# Minibinder design against a bacterial aspartyl/asparaginyl beta-hydroxylase domain-containing protein

The target was a bacterial aspartyl/asparaginyl beta-hydroxylase domain-containing protein.

Target sequence: IRDNAPNLMFSRLRPQTHIPPHHGMTNTRLVVHLPLIVPEGCWFRVGNDTRPWIEGQAWVFDDSILHEAMNPTAQDRVILMWDVWNP

Starting binder: RRRRRRAFYMILKLRLRKGEDGKLKITKLTVEFEDEDGGRIVPDADVSIDVEELIRFPVFADAIKAAAKAGETLDEGKEVTVAIKFDSVEVIR

Computed backbone of the complex, before any changes:
Amino acid sequence: IRDNAPNLMFSRLRPQTHIPPHHGMTNTRLVVHLPLIVPEGCWFRVGNDTRPWIEGQAWVFDDSILHEAMNPTAQDRVILMWDVWNP
Amino acid sequence: RRRRRRAFYMILKLRLRKGEDGKLKITKLTVEFEDEDGGRIVPDADVSIDVEELIRFPVFADAIKAAAKAGETLDEGKEVTVAIKFDSVEVIR
């Protein structure tokens, strides 16, 4: 298997891991998160909007907006993640 | 940005192809969704993913199992496509 296509990847966030606020370099890409395994307590922030991932419930955000992720739990958080072009 | 867009739905399509070993392999992912402006964004990706890698996740399991049942009678090289619909997908811009 090719684990990561150019615009598709599984994203594993290990236990007790914080991804600090950051943003992508371009403002023309949307990122899709499709949560696969989400222990209760994980959250994602985009701009001023903080939310948990809900398994099976996809959402899309602009990668150029400041975003942040947290897994405070004892289990891995896993999502399927890919880019979508927005002209 | 001056406003946030919200997609009304997203459809994830998986194309599965029957290989020489009789197993189904996912060969293409296609995403369709409609945003508030009525636009349609249709990314796709050529992939090579064994079905067993995805069937373990609940969001894929039922659709892939249905495709696998349909695939039991497919000849080598033939394809089946399954779709998973996600209602009320939020788009934050």

All structures and binding effects described here were predicted by computation, and none was measured.

## The binder's second strand and surrounding positions

The first step changed phenylalanine 33 to valine in the binder's second strand, where the ring only grazed target Val84. Predicted binding was about level with that of the starting design, which remained the reference, the best design so far. Val33 packed against Val84, while elsewhere a contact with target Leu8 appeared and contacts with target Leu34 and Val60 dropped out, perhaps an even trade.

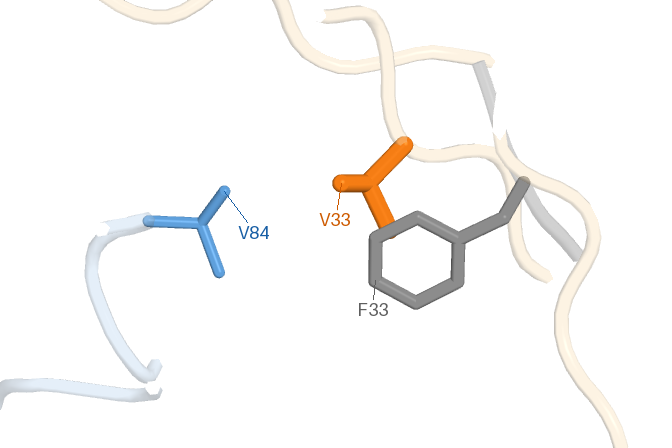
Phenylalanine 33 to valine beside target Val84, with the old side chain in gray, the new one in orange and target residues in blue. Dashes in these pictures mark polar contacts in a single prediction; the text counts only contacts that most of the models share.

Arginine 4 to histidine replaced a binder loop residue that formed a salt bridge with target Asp49 but also lay near the positive charge of target Arg51. The mutation was neutral in silico. His4 had no lasting contact with the target, so the lost attraction may have been offset by relief from repulsion.

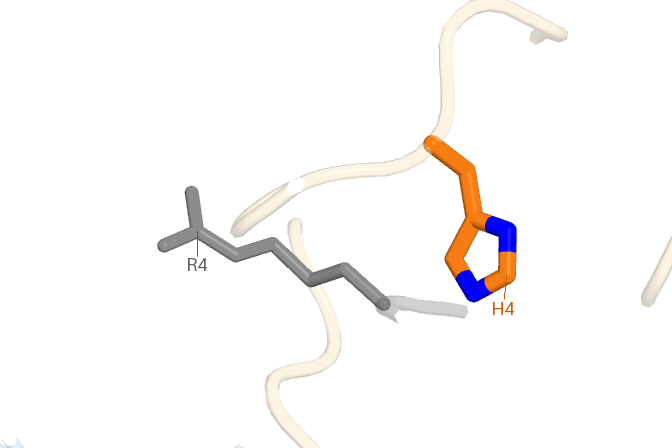
Arginine 4 to histidine, with the old binder overlaid on the new pose and no target residue near enough to draw.

In the binder's second helix, valine 59 to leucine enlarged a side chain resting on target Gly56. Neither a predicted gain nor a loss followed. Leu59 kept that contact and reached target Leu34, but binder Phe60 let go of Leu34, suggesting that one residue had taken over from its neighbour.

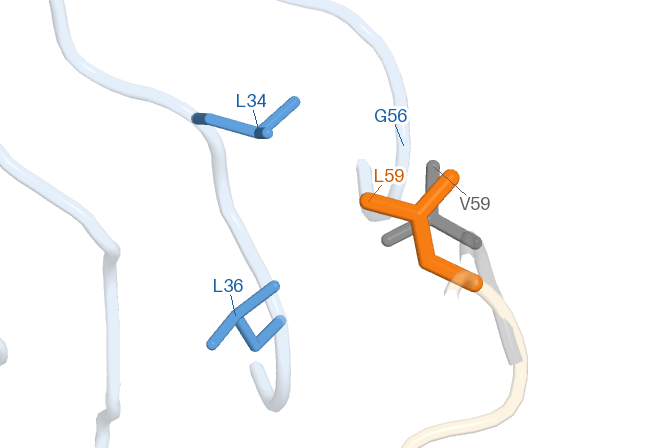
Valine 59 to leucine, with target Leu34, Leu36 and Gly56.

Serine 48 to tyrosine altered a binder loop residue that brushed target Arg2. The variant performed much like the reference in silico. The ring found no stable partner on the target, and a new hydrogen bond between binder Arg93 and target Asn86 brought no evident benefit.

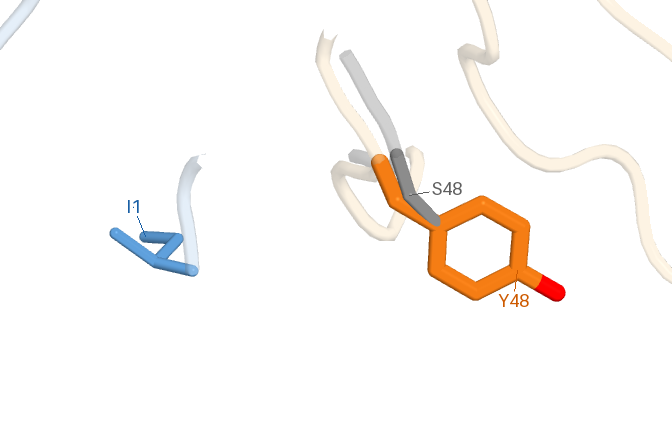
Serine 48 to tyrosine, shown with target Ile1.

Next came valine 89 to methionine in the binder's C-terminal loop, where the valine lay against target Trp59. Predicted binding hardly moved. Met89 leaned on target Ala58 instead, apparently exchanging one nonpolar contact for another.

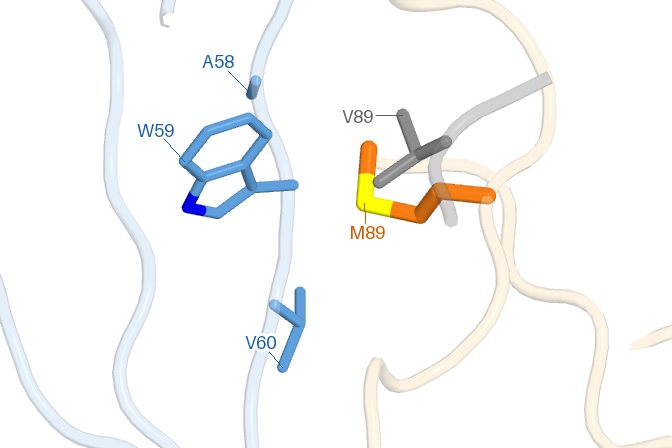
Valine 89 to methionine, with target Ala58, Trp59 and Val60.

One step combined leucine 29 to glutamate with glutamate 90 to threonine. Binder Leu29, in the second strand, had packed against target Leu8, while Glu90, in the C-terminal loop, made a salt bridge to target Arg51 and a backbone hydrogen bond to target Val60, and sat near the like charge of target Asp49. The result was a large predicted loss, and the pair was dropped. The binder could no longer be placed reliably on the target. A charge on a hydrophobic patch and a missing salt bridge were both plausible causes, but could not be separated.

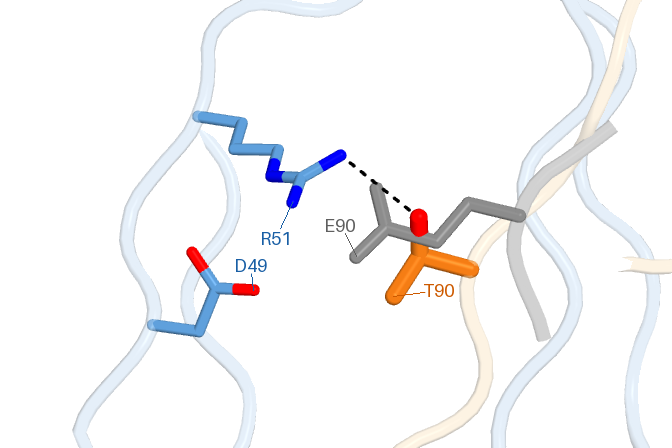
Glutamate 90 to threonine, with target Asp49 and Arg51.

Phenylalanine 33 to isoleucine returned to the binder ring that skimmed target Val84. This variant roughly matched the reference in silico, leaving the starting design in place. Ile33 settled against Val84 as valine had, so closer packing there seemed to add little.

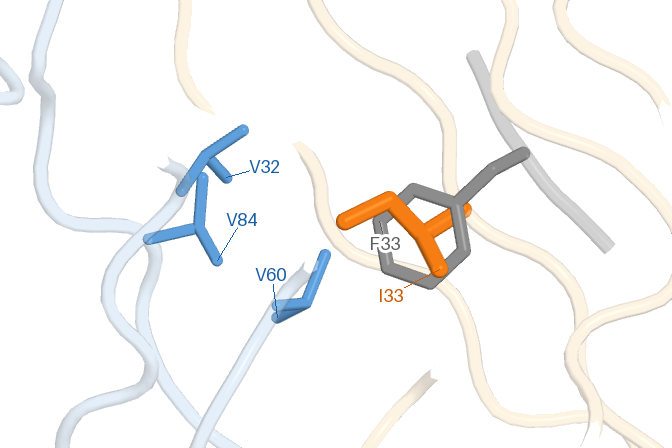
Phenylalanine 33 to isoleucine, with target Val32, Val60 and Val84.

## The strands near target Leu8 and Trp82

Aspartate 44 to glutamate lengthened a residue in the binder's third strand that had no consistent target contact. The variant outperformed the starting design in silico and became the reference. Glu44 only lightly touched target Asn7 and Leu8, but the pose shifted: binder Leu12 met target Leu80, binder Ile49 met target Phe10, and binder Val59 moved from target Gly56 to Leu36. With the charge unchanged, the benefit probably came from this reseating.

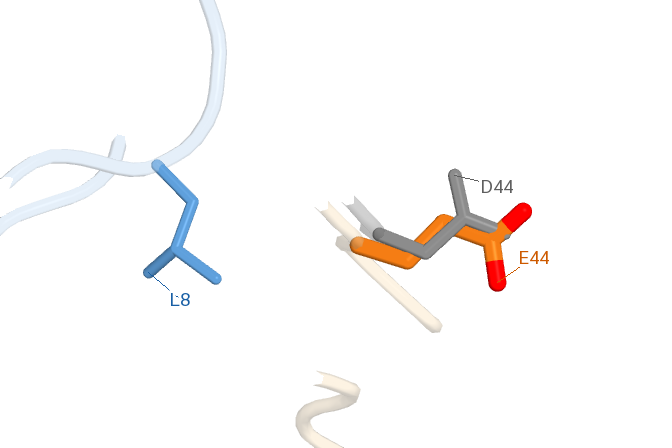
Aspartate 44 to glutamate near target Leu8, with the old binder overlaid on the new pose.

Valine 31 to threonine put a hydroxyl on a second-strand binder residue that packed against target Leu8 and Trp82. Predicted binding stayed about the same, and valine was retained. Thr31 hydrogen-bonded to Trp82 and contacted target Val84 in another shifted pose. The hydrogen bond may have paid for placing a polar group among hydrophobic neighbours.

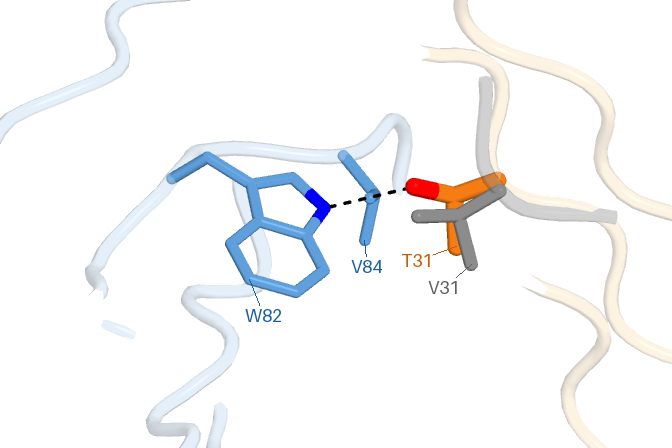
Valine 31 to threonine with target Trp82 and Val84, the old binder superimposed on the new pose.

## The helices near target Phe10 and Leu36

In the binder's first helix, leucine 54 to tyrosine replaced a side chain lying against target Phe10. The variant was a poorer predicted binder and was set aside. Tyr54 held no steady contact with the target, possibly because its larger, more rigid side chain did not fit where leucine had.

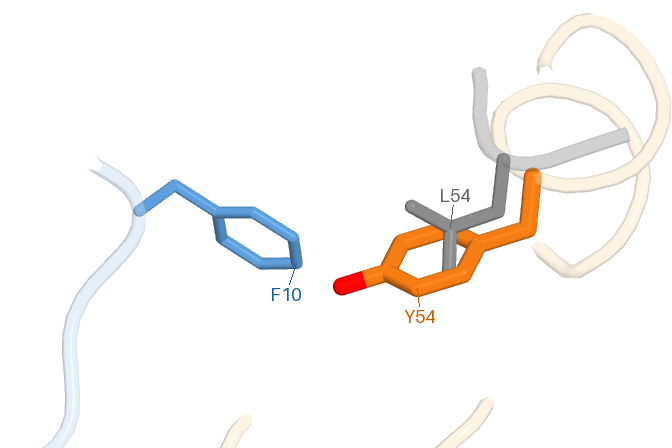
Leucine 54 to tyrosine, with target Phe10.

Valine 59 to proline changed the second-helix binder residue that now rested on target Leu36. It underperformed in silico and was not kept. Pro59 touched both Leu36 and target Gly56, so the contacts did not explain the loss. Since leucine had been tolerated here, proline's constraint on the backbone was a possible cause.

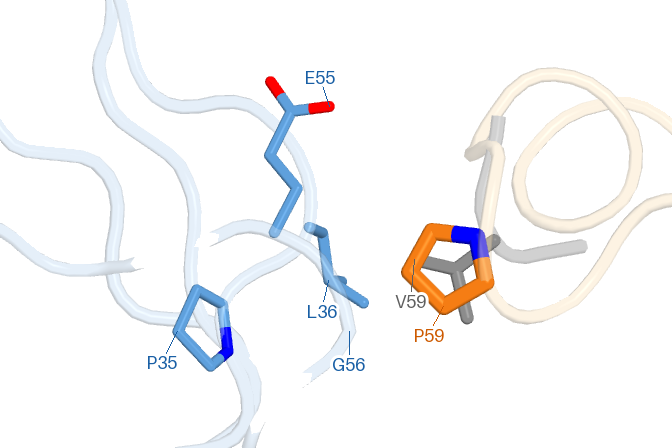
Valine 59 to proline, with target Pro35, Leu36, Glu55 and Gly56.

## The third strand and the hydrophobic face

Isoleucine 41 to glutamine and proline 43 to threonine came together in the binder's third strand, where Ile41 contacted target Val84 and Pro43 contacted target Trp82. The pair gave a predicted gain and entered the reference. Gln41 kept the Val84 contact, packed against target Trp85 and hydrogen-bonded to its backbone, while Thr43 lay loosely against target Asn7, Leu8, Trp82 and Asp83. Glutamine can pack with its stem and bond with its amide, which may have helped, but neither mutation could be credited alone.

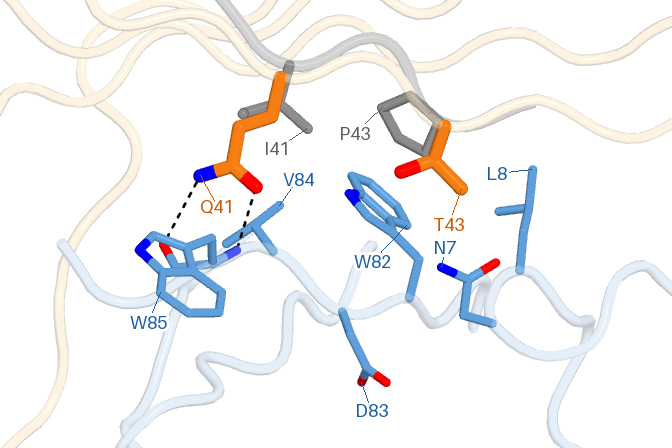
Isoleucine 41 to glutamine and proline 43 to threonine, with target Asn7, Leu8, Trp82, Asp83, Val84 and Trp85.

Leucine 29 to phenylalanine was paired with phenylalanine 60 to arginine. Binder Leu29 now lay against target Phe10, and binder Phe60, in the second helix, against target Leu36. This was a far poorer predicted binder, and it was discarded. No dependable bound arrangement emerged. Crowding at position 29 or a charge beside Leu36 could have been responsible, though neither was tested separately.

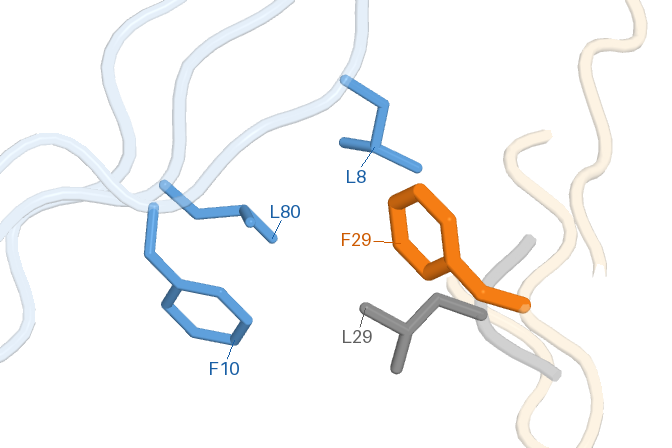
Leucine 29 to phenylalanine with target Leu8, Phe10 and Leu80, the variant overlaid on the earlier design's pose.

## The C-terminal loop and second strand

Arginine 93 to asparagine shortened the binder's terminal residue, which had glancing contacts with target Val46, Asp49 and Ile65. The variant was a better predicted binder and took over as the reference. Asn93 also touched lightly, adding target Gly47 and Asn48, while binder Val91 gained packing with target Val60 and binder Ile92 with target Phe44 and Phe61. The smaller, neutral side chain may have let its neighbours sit more closely.

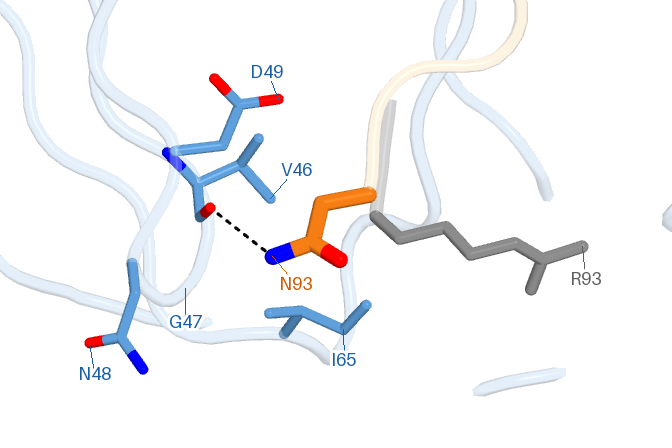
Arginine 93 to asparagine, with target Val46, Gly47, Asn48, Asp49 and Ile65.

Isoleucine 26 to leucine affected a second-strand binder residue with no regular target partner. A predicted gain followed, and the mutation was carried forward. Leu26 likewise made no lasting contact. Elsewhere, binder Arg6 gained a hydrogen bond to target Asn86, and binder Leu54 left target Phe10. The effect was presumably indirect, as the contacts offered no clear explanation.

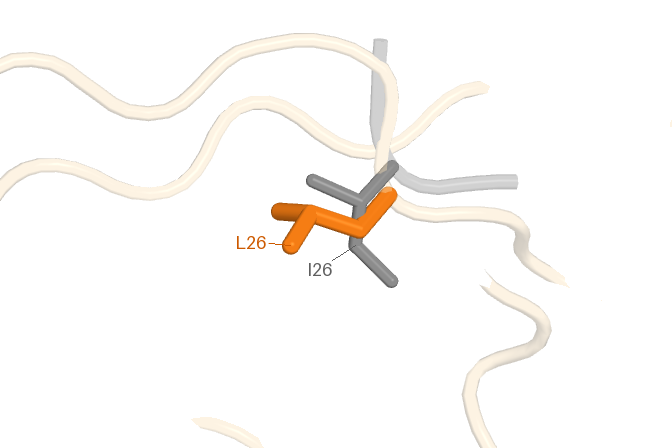
Isoleucine 26 to leucine, with no target residue close enough to show.

Valine 91 to leucine extended a binder loop residue that sat against target Val60. It made no appreciable difference in silico and was not adopted. Leu91 also reached target Phe61, but binder Met10 lost target Ala58 and binder Val89 lost target Val60, which may have cancelled any advantage.

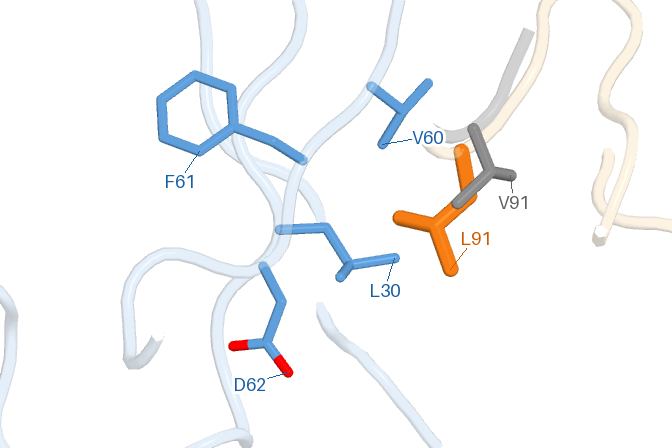
Valine 91 to leucine, with target Leu30, Val60, Phe61 and Asp62.

Valine 31 to alanine trimmed the binder side chain touching target Leu8 and Trp82. The variant was a comparable predicted binder, so the reference stood. Ala31 retained Trp82 while binder Leu29 picked up Leu8, suggesting that a neighbour could cover for the smaller residue.

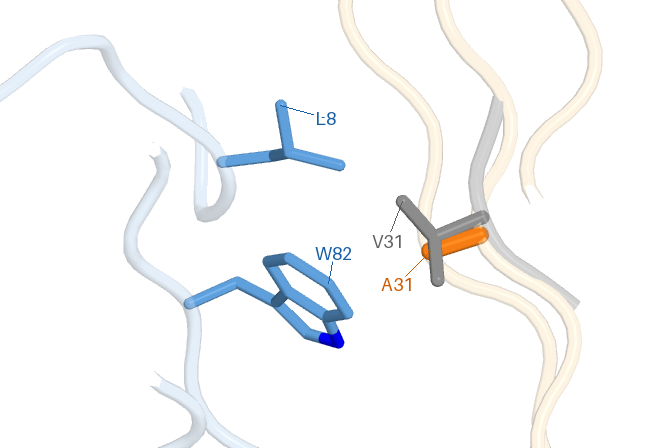
Valine 31 to alanine, with target Leu8 and Trp82.

## Around target Trp85 and Ile37

Glutamine 41 to proline replaced the binder residue that packed against target Val84 and Trp85 and hydrogen-bonded to the Trp85 backbone. The mutation brought a predicted loss, and glutamine stayed. Pro41 had no persistent target contact, binder Arg6 lost its bond to target Asn86, and binder Phe8 came away from target Leu30 and Val60. Proline lacks glutamine's amide and usually suits strands poorly, so it probably disturbed both the direct contact and its surroundings.

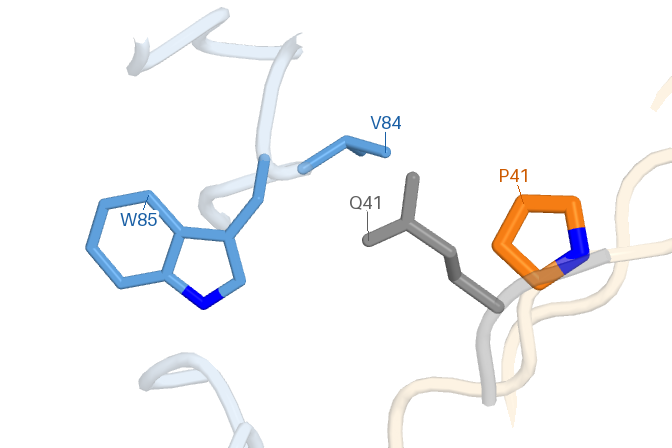
Glutamine 41 to proline, with target Val84 and Trp85.

Phenylalanine 57 to tyrosine added a hydroxyl to a binder loop residue nestled among target Phe10, Leu36, Ile37 and Val78. Predicted binding was essentially unchanged, and the mutation was not kept. Tyr57 lost Phe10 but held the others, so the shared aromatic ring seemed to supply most of the packing.

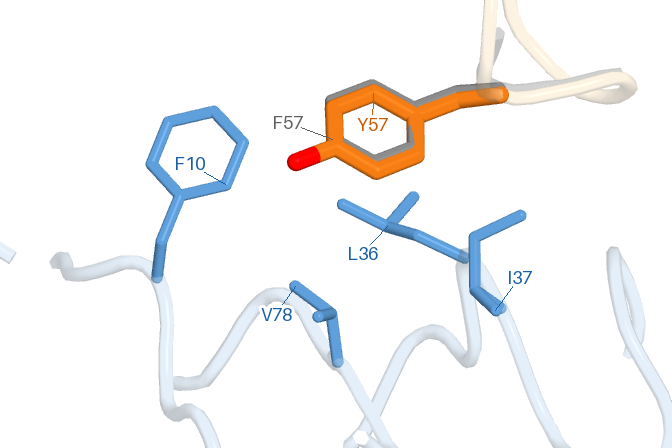
Phenylalanine 57 to tyrosine, with target Phe10, Leu36, Ile37 and Val78.

## The whole interface

The best design carried isoleucine 26 to leucine, isoleucine 41 to glutamine, proline 43 to threonine, aspartate 44 to glutamate and arginine 93 to asparagine. It was a far better predicted binder than the starting design, and its interface was modelled with confidence.

Final binder: RRRRRRAFYMILKLRLRKGEDGKLKLTKLTVEFEDEDGGRQVTEADVSIDVEELIRFPVFADAIKAAAKAGETLDEGKEVTVAIKFDSVEVIN

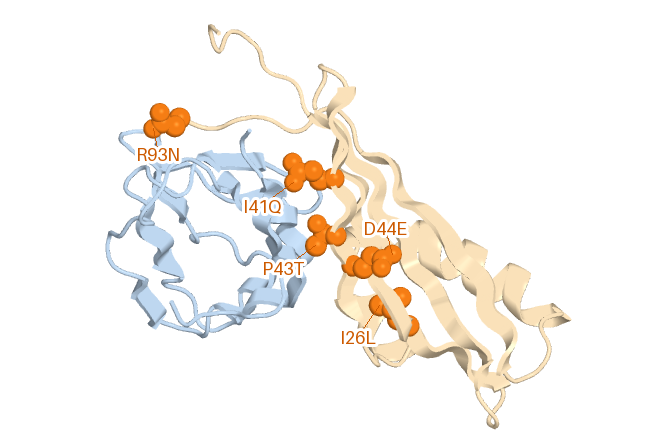
The final complex, with the target in pale blue, the binder in pale orange and side chains that differ from the start as orange spheres.

The predictions favored a broad hydrophobic face. Binder Phe8, Met10, Leu12, Leu29, Val31 and Phe33 covered nonpolar target strand residues including Leu8, Phe10, Leu34, Val60, Leu80 and Trp82, while binder Phe57, Val59 and Phe60 gathered around target Leu36. Several binder positions were permissive: 31 accepted valine, threonine or alanine, 33 an aromatic or branched hydrophobic residue, 57 phenylalanine or tyrosine, and 59 and 91 valine or leucine. An added contact at such sites did not by itself improve predicted binding.

Around that face, the predictions favored glutamine 41 together with threonine 43, the glutamine bonding to the target Trp85 backbone. They also favored asparagine over arginine at binder position 93, ending a loop in which Glu90 paired with target Arg51, Ile92 packed against target Phe44, Val46, Trp59 and Phe61, and both made backbone hydrogen bonds to target Val60. Binder Glu44 and Leu26 were preferred despite little or no direct contact, apparently through their effect on the rest of the interface.

The predictions argued against proline at binder positions 41 and 59 and tyrosine at 54. The largest predicted losses came from paired mutations that each put a charge on the hydrophobic face, at 29 or 60, so keeping those positions nonpolar appeared prudent, although neither charge was tested alone.